An arginine on one helix of the response regulator receiver protein from Puia marked the site studied here, a positive charge beside a row of nonpolar side chains. Nearby lay a glycine-rich loop and a second helix bearing a glutamate. The binder was a nanobody, numbered here sequentially along its chain. All structures and binding effects were computed, so however reasonable they seem, they remain unmeasured predictions.

Target sequence (possibly a single domain of the protein): MDINILAVGREAAILQVVERLINSHEGWHATIATTEQEAINAFKAKPYTIVFVCAGFSAQEEENLRQRLTQLDAAVVVTRHFGGGSGLLENEILGILATK

Starting nanobody: EVQLVESGGGLVQAGESLRLSCAASGSISDIDLMGWYRQPPGKQREGVAAIILENKLFYAESVKGRFAISKANAKNTVYLQMNSLRPEDTAVYYCKVFTPEGIYWGQGTQVTVSS

This is the structural model for those sequences.
């Protein structure tokens, strides 16, 4: 089962590691974005199951992005990681997938 | 080619401590992630703790406050200090090294915590 995961943040080195880590799992496909607009453009281009808001986005920026993405797809899970989330990224993805 | 040497597993009683170590050797230019994953009996492998980009530490919620990941003064060695062990921590523990060149896993070391 293939899923698309969008990681949004402003620390490029961390996003590259996040991208490679996600892509190392069969069936998981990462896209990264460094701005809100880039994230929205990516989100419109294909379906995403999960969006991670990573380092460099404020709580207000996260909430703005959540509102816009949820309006585009009510089923998307938008969550903060690397600055507000818990646990390891892989564990968070598996937990979210278990609730779907 | 990277090789991983794990040590420190074993059988302990609940409440005791163990320290796992993992030394990475071979042709290593940069390490993006070093960490520990575990597979409990009959369950999927799960992440336990990791160091990303040399200094960003991450822990599974179930081990926060009990486990500590650290690096040795010499590069390419990672430790997992496991305190206040519980039977639920019983698993095969794997070292993982993630580099631009590839993903490398250790053979795994058994940790068994008896009640």
């Amino acid at each position: 089962m293939d899923i698309n995961i969008l990681a949004v943040g402003r620390e490029a080195a961390i996003l590259q590691v996040v991208e490679r880590l996600i892509n190392s799992h069969e069936g998981w496909h990462a896209t990264i974005a460094t701005t809100e607009q880039e994230a929205i453009n990516a989100f419109k281009a294909k379906p995403y199951t999960i969006v991670f808001v990573c380092a460099g986005f404020s709580a207000q920026e996260e909430e703005n992005l959540r509102q816009r993405l949820t309006q585009l797809d009510a089923a998307v899970v938008v969550t903060r990681h690397f600055g507000g989330g818990s646990g390891l990224l892989e564990n968070e993805i598996l937990g979210i997938l278990a609730t779907k | 080619e990277v090789q991983l040497v794990e040590s420190g597993g074993g059988l302990v009683q609940a409440g005791e401590s163990l320290r796992l170590s993992c030394a990475a050797s071979g042709s290593i230019s940069d390490i993006d992630l070093m960490g520990w994953y575990r597979q409990p009996p009959g369950k999927q492998r799960e992440g336990v703790a990791a160091i990303i980009l040399e200094n960003k530490l991450f822990y599974a919620e179930s081990v926060k406050g009990r486990f500590a990941i650290s690096k040795a003064n010499a590069k390419n060695t990672v430790y997992l200090q496991m305190n206040s062990l519980r039977p639920e921590d019983t698993a095969v523990y794997y070292c993982k090294v993630f580099t631009p060149e590839g993903i490398y896993w250790g053979q795994g070391t058994q940790v068994t915590v008896s009640s």

In the starting model, the arginine, Arg20, formed a salt bridge with Asp32 of the nanobody's CDR1. From CDR2, Ile52, Leu53, Lys56 and Phe58 together covered the target's Ala13, Ile14, Val17 and Phe82. Tyr37 of the framework and Lys96 of CDR3 engaged the target's Glu90. Each trial was compared with the current lead, initially this design, and mutated positions always belong to the nanobody.

The first trial, Phe98→Leu in CDR3, was predicted to be strongly beneficial. Both side chains lay against the target's Arg20 and Leu21, but new contacts appeared elsewhere: the nanobody's Leu33 reached Leu21, Gln44 reached Leu94, and Phe58 reached Ser86. The smaller side chain may have let the two surfaces settle closer together. This variant became the current lead.

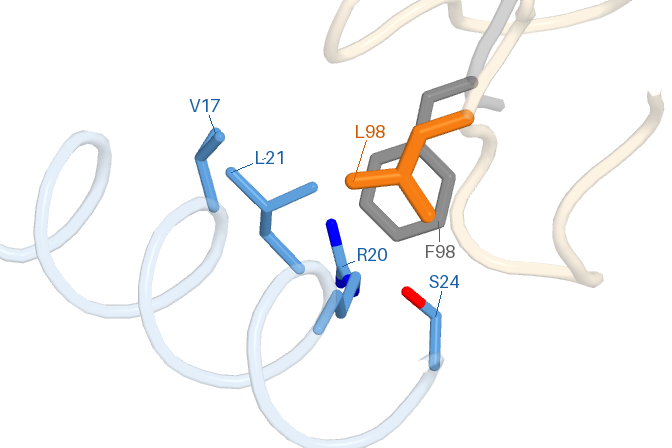
Phe98→Leu near Val17, Arg20, Leu21 and Ser24, with the old side chain in gray, the new one in orange and target residues in blue. Here and below, any dashes link polar atoms that lie close in one sampled model; the text counts only contacts that most of the models share.

For Asp32→Arg/Leu53→Trp/Leu98→Val, the predicted effect was strongly negative. No reliable binding mode emerged. Arginine at 32 would face the like charge of the target's Arg20, and tryptophan at 53 might crowd Ala13, Ile14 and Val17, but neither could be blamed separately from the shortening at 98.

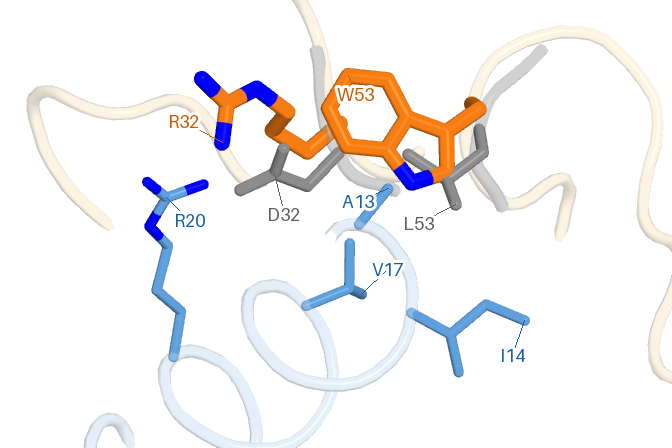
Leu53→Trp and Asp32→Arg, overlaid on the earlier pose, with target Ala13, Ile14, Val17 and Arg20.

Leu98→Trp was predicted to impair binding severely. The variant could not be placed on the target with confidence. Since leucine had also outperformed phenylalanine, the space beside the target's Arg20 and Leu21 appeared poorly suited to aromatic bulk.

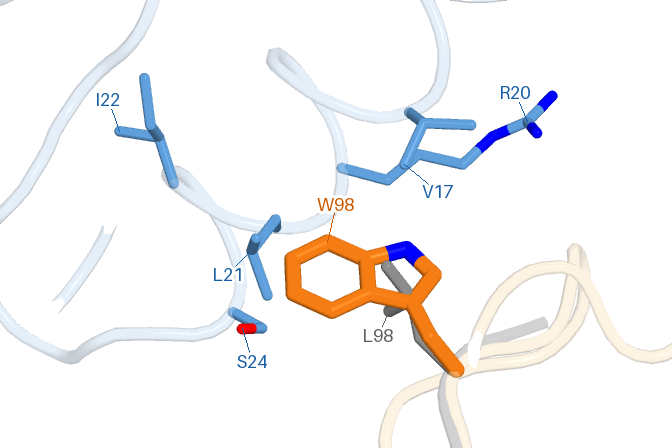
Leu98→Trp, overlaid on the earlier pose, with target Val17, Arg20, Leu21, Ile22 and Ser24.

Asp32→Glu was predicted to improve binding. Glutamate kept both the salt bridge to the target's Arg20 and the contact with Val17, while the nanobody's Phe58 gained His81 and Gln44 lost Leu94. The extra methylene may have allowed a more comfortable ion pair, although the contacts did not establish this. The mutation was carried forward.

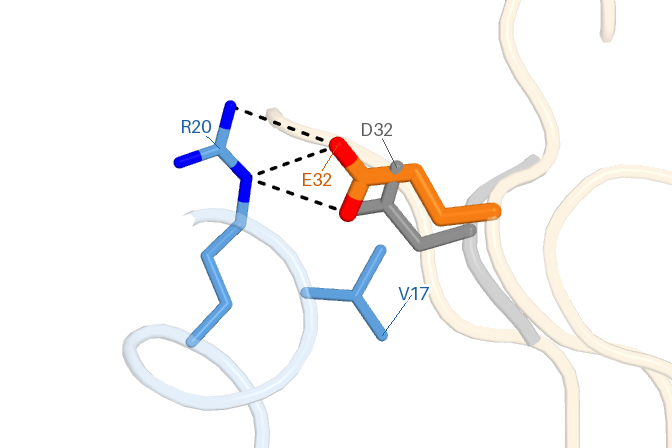
Asp32→Glu with target Val17 and Arg20.

The next trial, Lys56→Tyr, was predicted to be neutral. Tyrosine rested on the target's Ile14, as lysine had, and added a hydrogen bond to Glu11. Such a bond may gain little where it competes with water. The current lead kept its lysine.

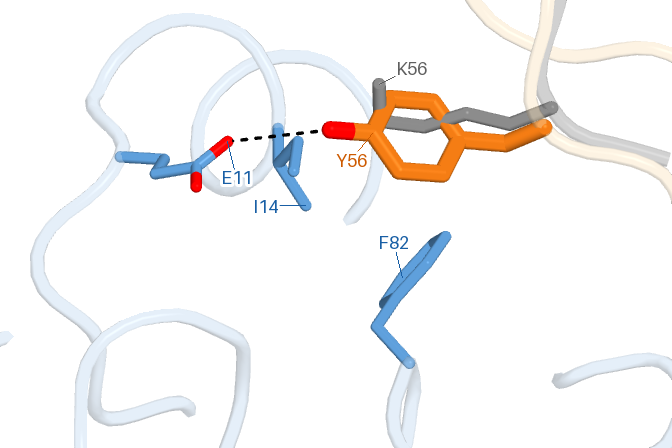
Lys56→Tyr with target Glu11, Ile14 and Phe82.

Glu32→Arg/Leu33→Met/Leu53→Phe was predicted to be highly deleterious. The model gave no dependable pose. Replacing the acidic partner of the target's Arg20 with a cation was again a plausible cause, though the residues covering Leu21 and the Ala13, Ile14 and Val17 patch had changed too.

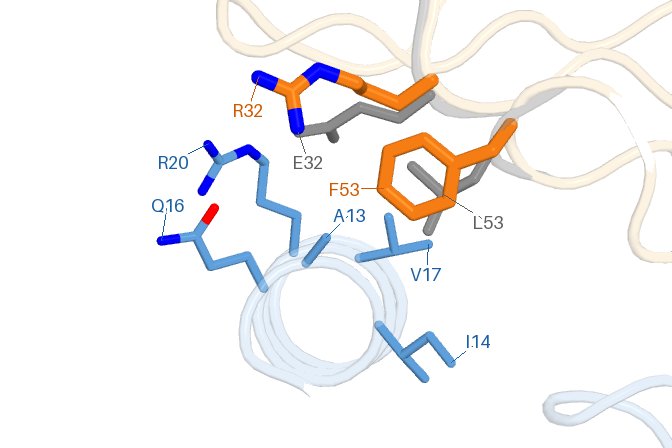
Leu53→Phe and Glu32→Arg, overlaid on the earlier pose, with target Ala13, Ile14, Gln16, Val17 and Arg20.

With Glu32→Trp/Ile52→Val/Lys56→Val, the predicted effect was large and negative. The orientation of the nanobody became uncertain. Tryptophan could not supply the salt bridge to the target's Arg20, and the shorter valines may have covered Ile14, Val17 and Phe82 less fully.

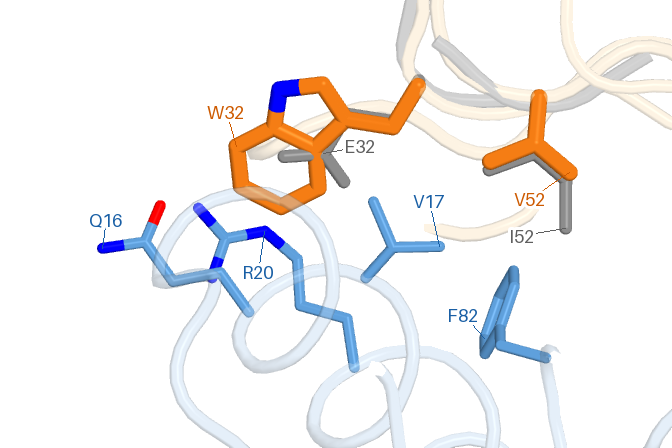
Glu32→Trp and Ile52→Val, overlaid on the earlier pose, with target Gln16, Val17, Arg20 and Phe82.

Lys56→Tyr/Phe58→His/Ile103→Val was predicted to be beneficial. Tyr56 now spread across the target's Ile14, Phe82 and Gly83. His58 gave up His81 but retained Phe82 and Ser86, reached Gly87 and Leu88, and formed hydrogen bonds to the backbone of Gly83 and Gly87. In CDR3, Val103 only grazed Ser24, against which isoleucine had rested.

Glycine-rich loops leave their peptide groups accessible, and an imidazole can bond to them where a phenyl ring cannot. That made His58 an attractive explanation, particularly as Tyr56 alone had been neutral, but its effect was never isolated. All three mutations entered the current lead.

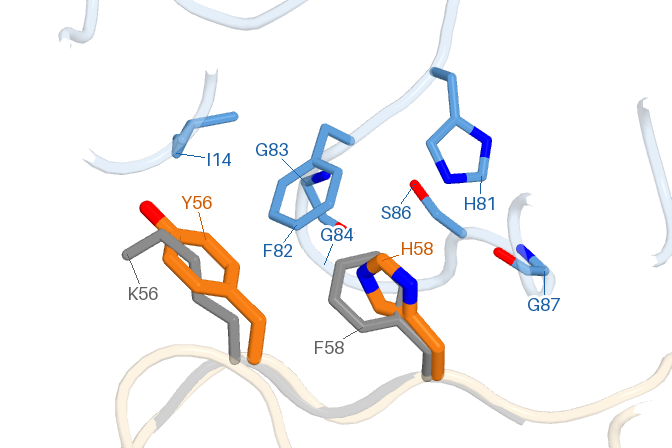
Phe58→His and Lys56→Tyr with target Ile14, His81, Phe82, Gly83, Gly84, Ser86 and Gly87.

Pro100→Trp in CDR3 was predicted to impair binding greatly. Proline had lain against the target's Arg20, whereas the variant found no convincing pose. The indole may have been too large for this spot, or may have disturbed the loop's shape.

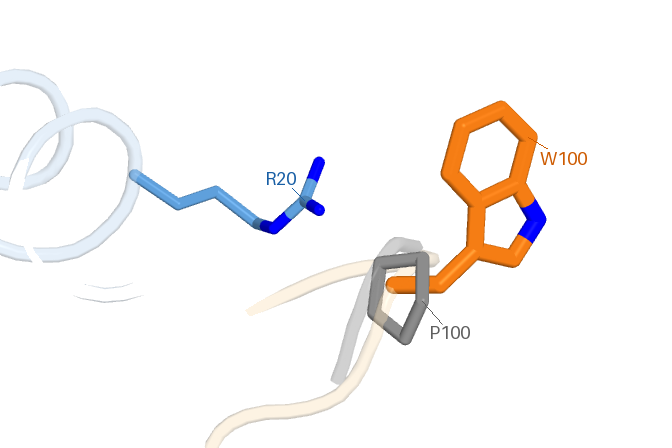
Pro100→Trp, overlaid on the earlier pose, with target Arg20.

The predicted effect of Leu53→Phe/Leu57→Val/Tyr59→Leu was negative. Phe53 still covered the target's Ala13, Ile14 and Val17, but Val57 lost leucine's faint touch on Gly85 and Ser86. Tyr59 had made a main-chain hydrogen bond with Ser86, whereas Leu59 merely brushed the loop. A loosened hold on that loop could explain the result, as could a poorer fit at 53.

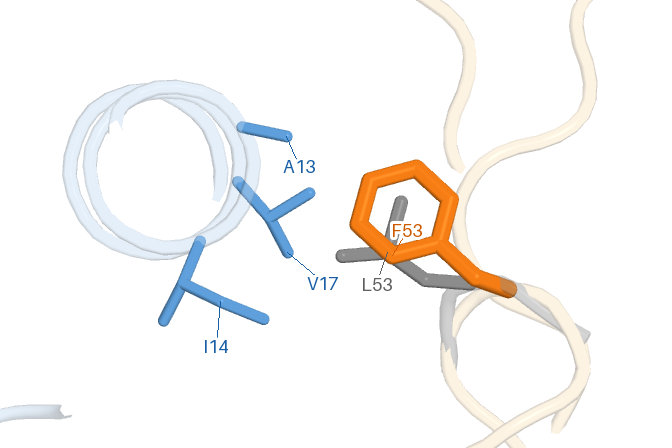
Leu53→Phe with target Ala13, Ile14 and Val17.

Leu57→Phe was predicted to leave binding essentially unchanged. Leucine had only skimmed the target's Gly85 and Ser86, and phenylalanine likewise skimmed Ser86, suggesting that this side chain lay outside the working interface. Leucine was retained.

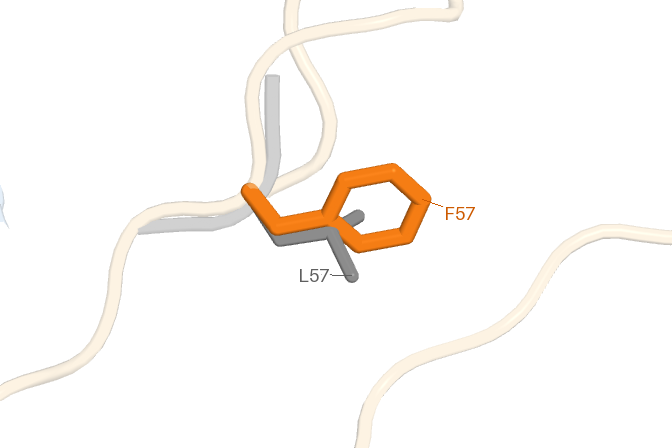
Leu57→Phe, with no target residue near enough to be drawn.

For Pro100→Thr, the predicted effect was negligible. Threonine preserved the contact with the target's Arg20, and the current lead stood. The proline ring thus seemed dispensable, pointing to bulk as the likelier difficulty with tryptophan.

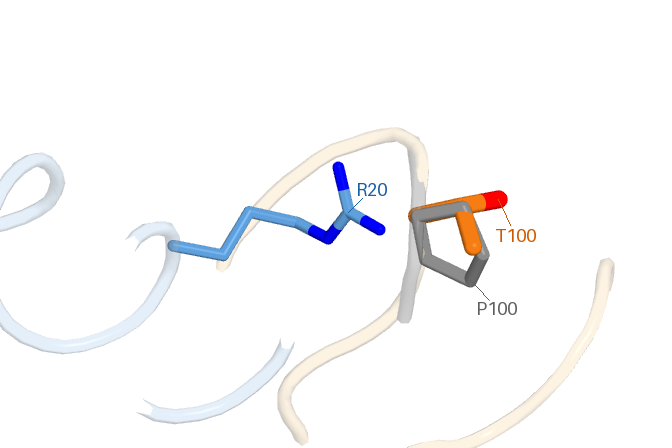
Pro100→Thr with target Arg20.

Glu32→Trp/His58→Asn/Tyr59→Thr was predicted to be severely deleterious. No trustworthy complex was obtained. The mutations removed the charge paired with the target's Arg20 and altered both residues that hydrogen-bonded to the loop at Gly83, Ser86 and Gly87, so separate anchors may have weakened together.

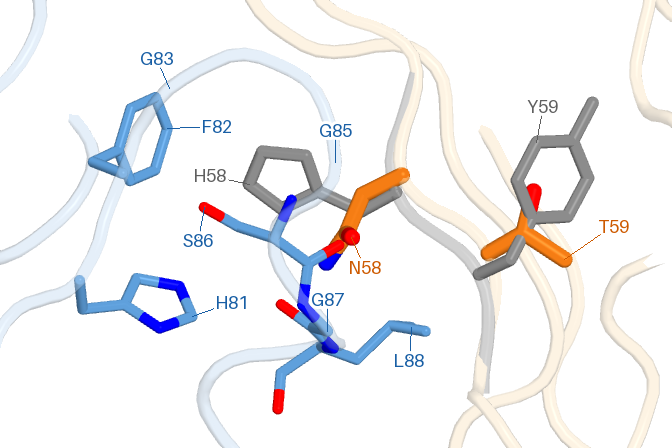
His58→Asn and Tyr59→Thr, overlaid on the earlier pose, with the target loop from His81 to Leu88.

Glu32→Ala/Leu33→Tyr/His58→Ser was predicted to impair binding. Ala32 lost the salt bridge and scarcely reached the target's Val17. Ser58 kept only Leu88, forfeiting histidine's backbone hydrogen bonds. Tyr33 added Val17 to its contact with Leu21, apparently too little to offset these losses.

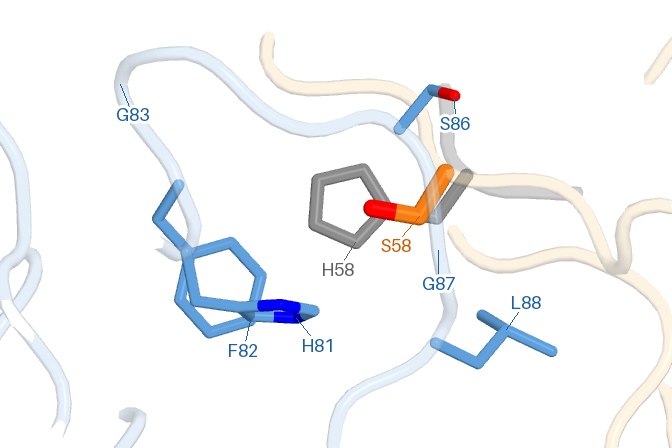
His58→Ser with target His81, Phe82, Gly83, Ser86, Gly87 and Leu88.

Leu53→Lys was predicted to be deleterious. Lysine retained the target's Val17 but abandoned Ala13 and Ile14, and the nanobody's His58 no longer lay against Gly87. This single mutation suggested that the nonpolar patch was better served by a branched hydrocarbon than by a flexible, charged chain.

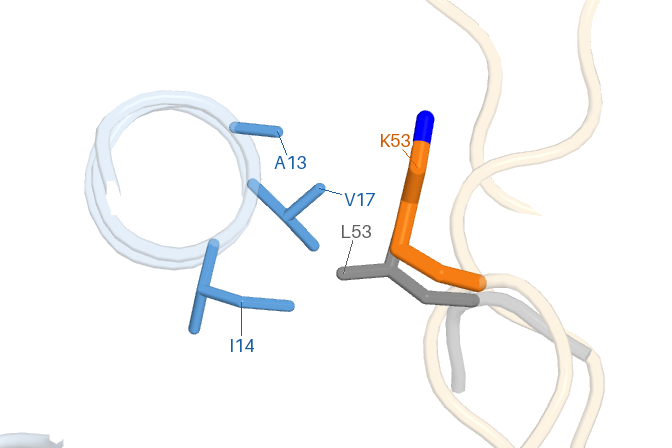
Leu53→Lys with target Ala13, Ile14 and Val17.

Ser29→Gly/Ile52→Leu/His58→Asp was predicted to be neutral. Position 29 made no lasting contact in either form, and Leu52 added the target's Ile14 to Val17 and Phe82. Asp58 lost the bonds to Gly83 and Gly87 but hydrogen-bonded to His81 and kept Phe82 and Leu88, while the nanobody's Tyr59 gained a main-chain bond to Leu88. Gains and losses may have balanced, and the current lead was kept.

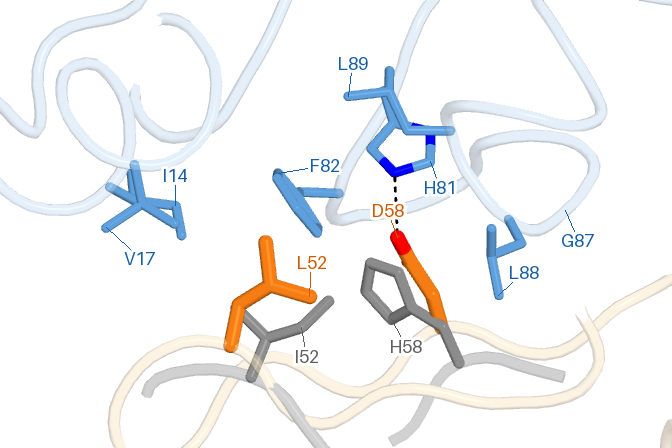
His58→Asp and Ile52→Leu with target Ile14, Val17, His81, Phe82, Gly87, Leu88 and Leu89.

Tyr59→Thr had no appreciable predicted effect and was not adopted. The hydrogen bond to the target's Ser86 survived, as befits a bond between main chains. Threonine was therefore unlikely to have caused the earlier setback of Glu32→Trp/His58→Asn/Tyr59→Thr by itself.

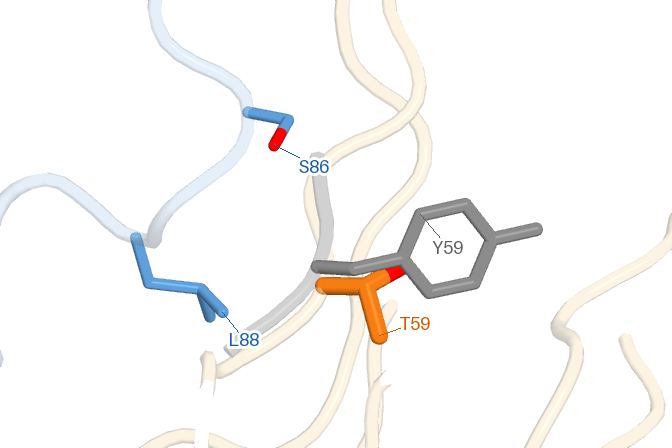
Tyr59→Thr with target Ser86 and Leu88.

The best design overall carried Asp32→Glu/Lys56→Tyr/Phe58→His/Phe98→Leu/Ile103→Val. It was predicted to bind far better than the starting nanobody, with moderate confidence in the modelled interface.

Final nanobody: EVQLVESGGGLVQAGESLRLSCAASGSISDIELMGWYRQPPGKQREGVAAIILENYLHYAESVKGRFAISKANAKNTVYLQMNSLRPEDTAVYYCKVLTPEGVYWGQGTQVTVSS

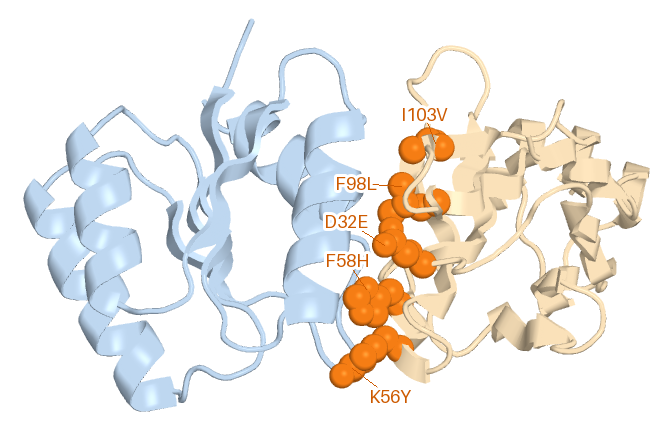
The final complex, with the target in pale blue, the nanobody in pale orange and side chains that differ from the start as orange spheres.

Along the target's Arg20 helix, the predictions favored an acidic residue at nanobody position 32, preferably glutamate, surrounded by side chains of modest size. These were leucine at 98 against Arg20 and Leu21, proline or threonine at 100, leucine at 53 over Ala13, Ile14 and Val17, and isoleucine or perhaps leucine at 52 between Val17 and Phe82.

At the glycine-rich loop, they favored a residue at 58 able both to cover Phe82 and to hydrogen-bond, such as histidine alongside Tyr56, with the main chain of 59 bonded to Ser86. Tyr37 and Lys96 still held the target's Glu90, and Gly47 bonded through its backbone to Asn91, though these positions were never varied. The predictions argued against aromatic bulk at 98, tryptophan at 100 and lysine at 53. Every variant lacking an acid at 32 also fared worse, albeit always in company with other mutations.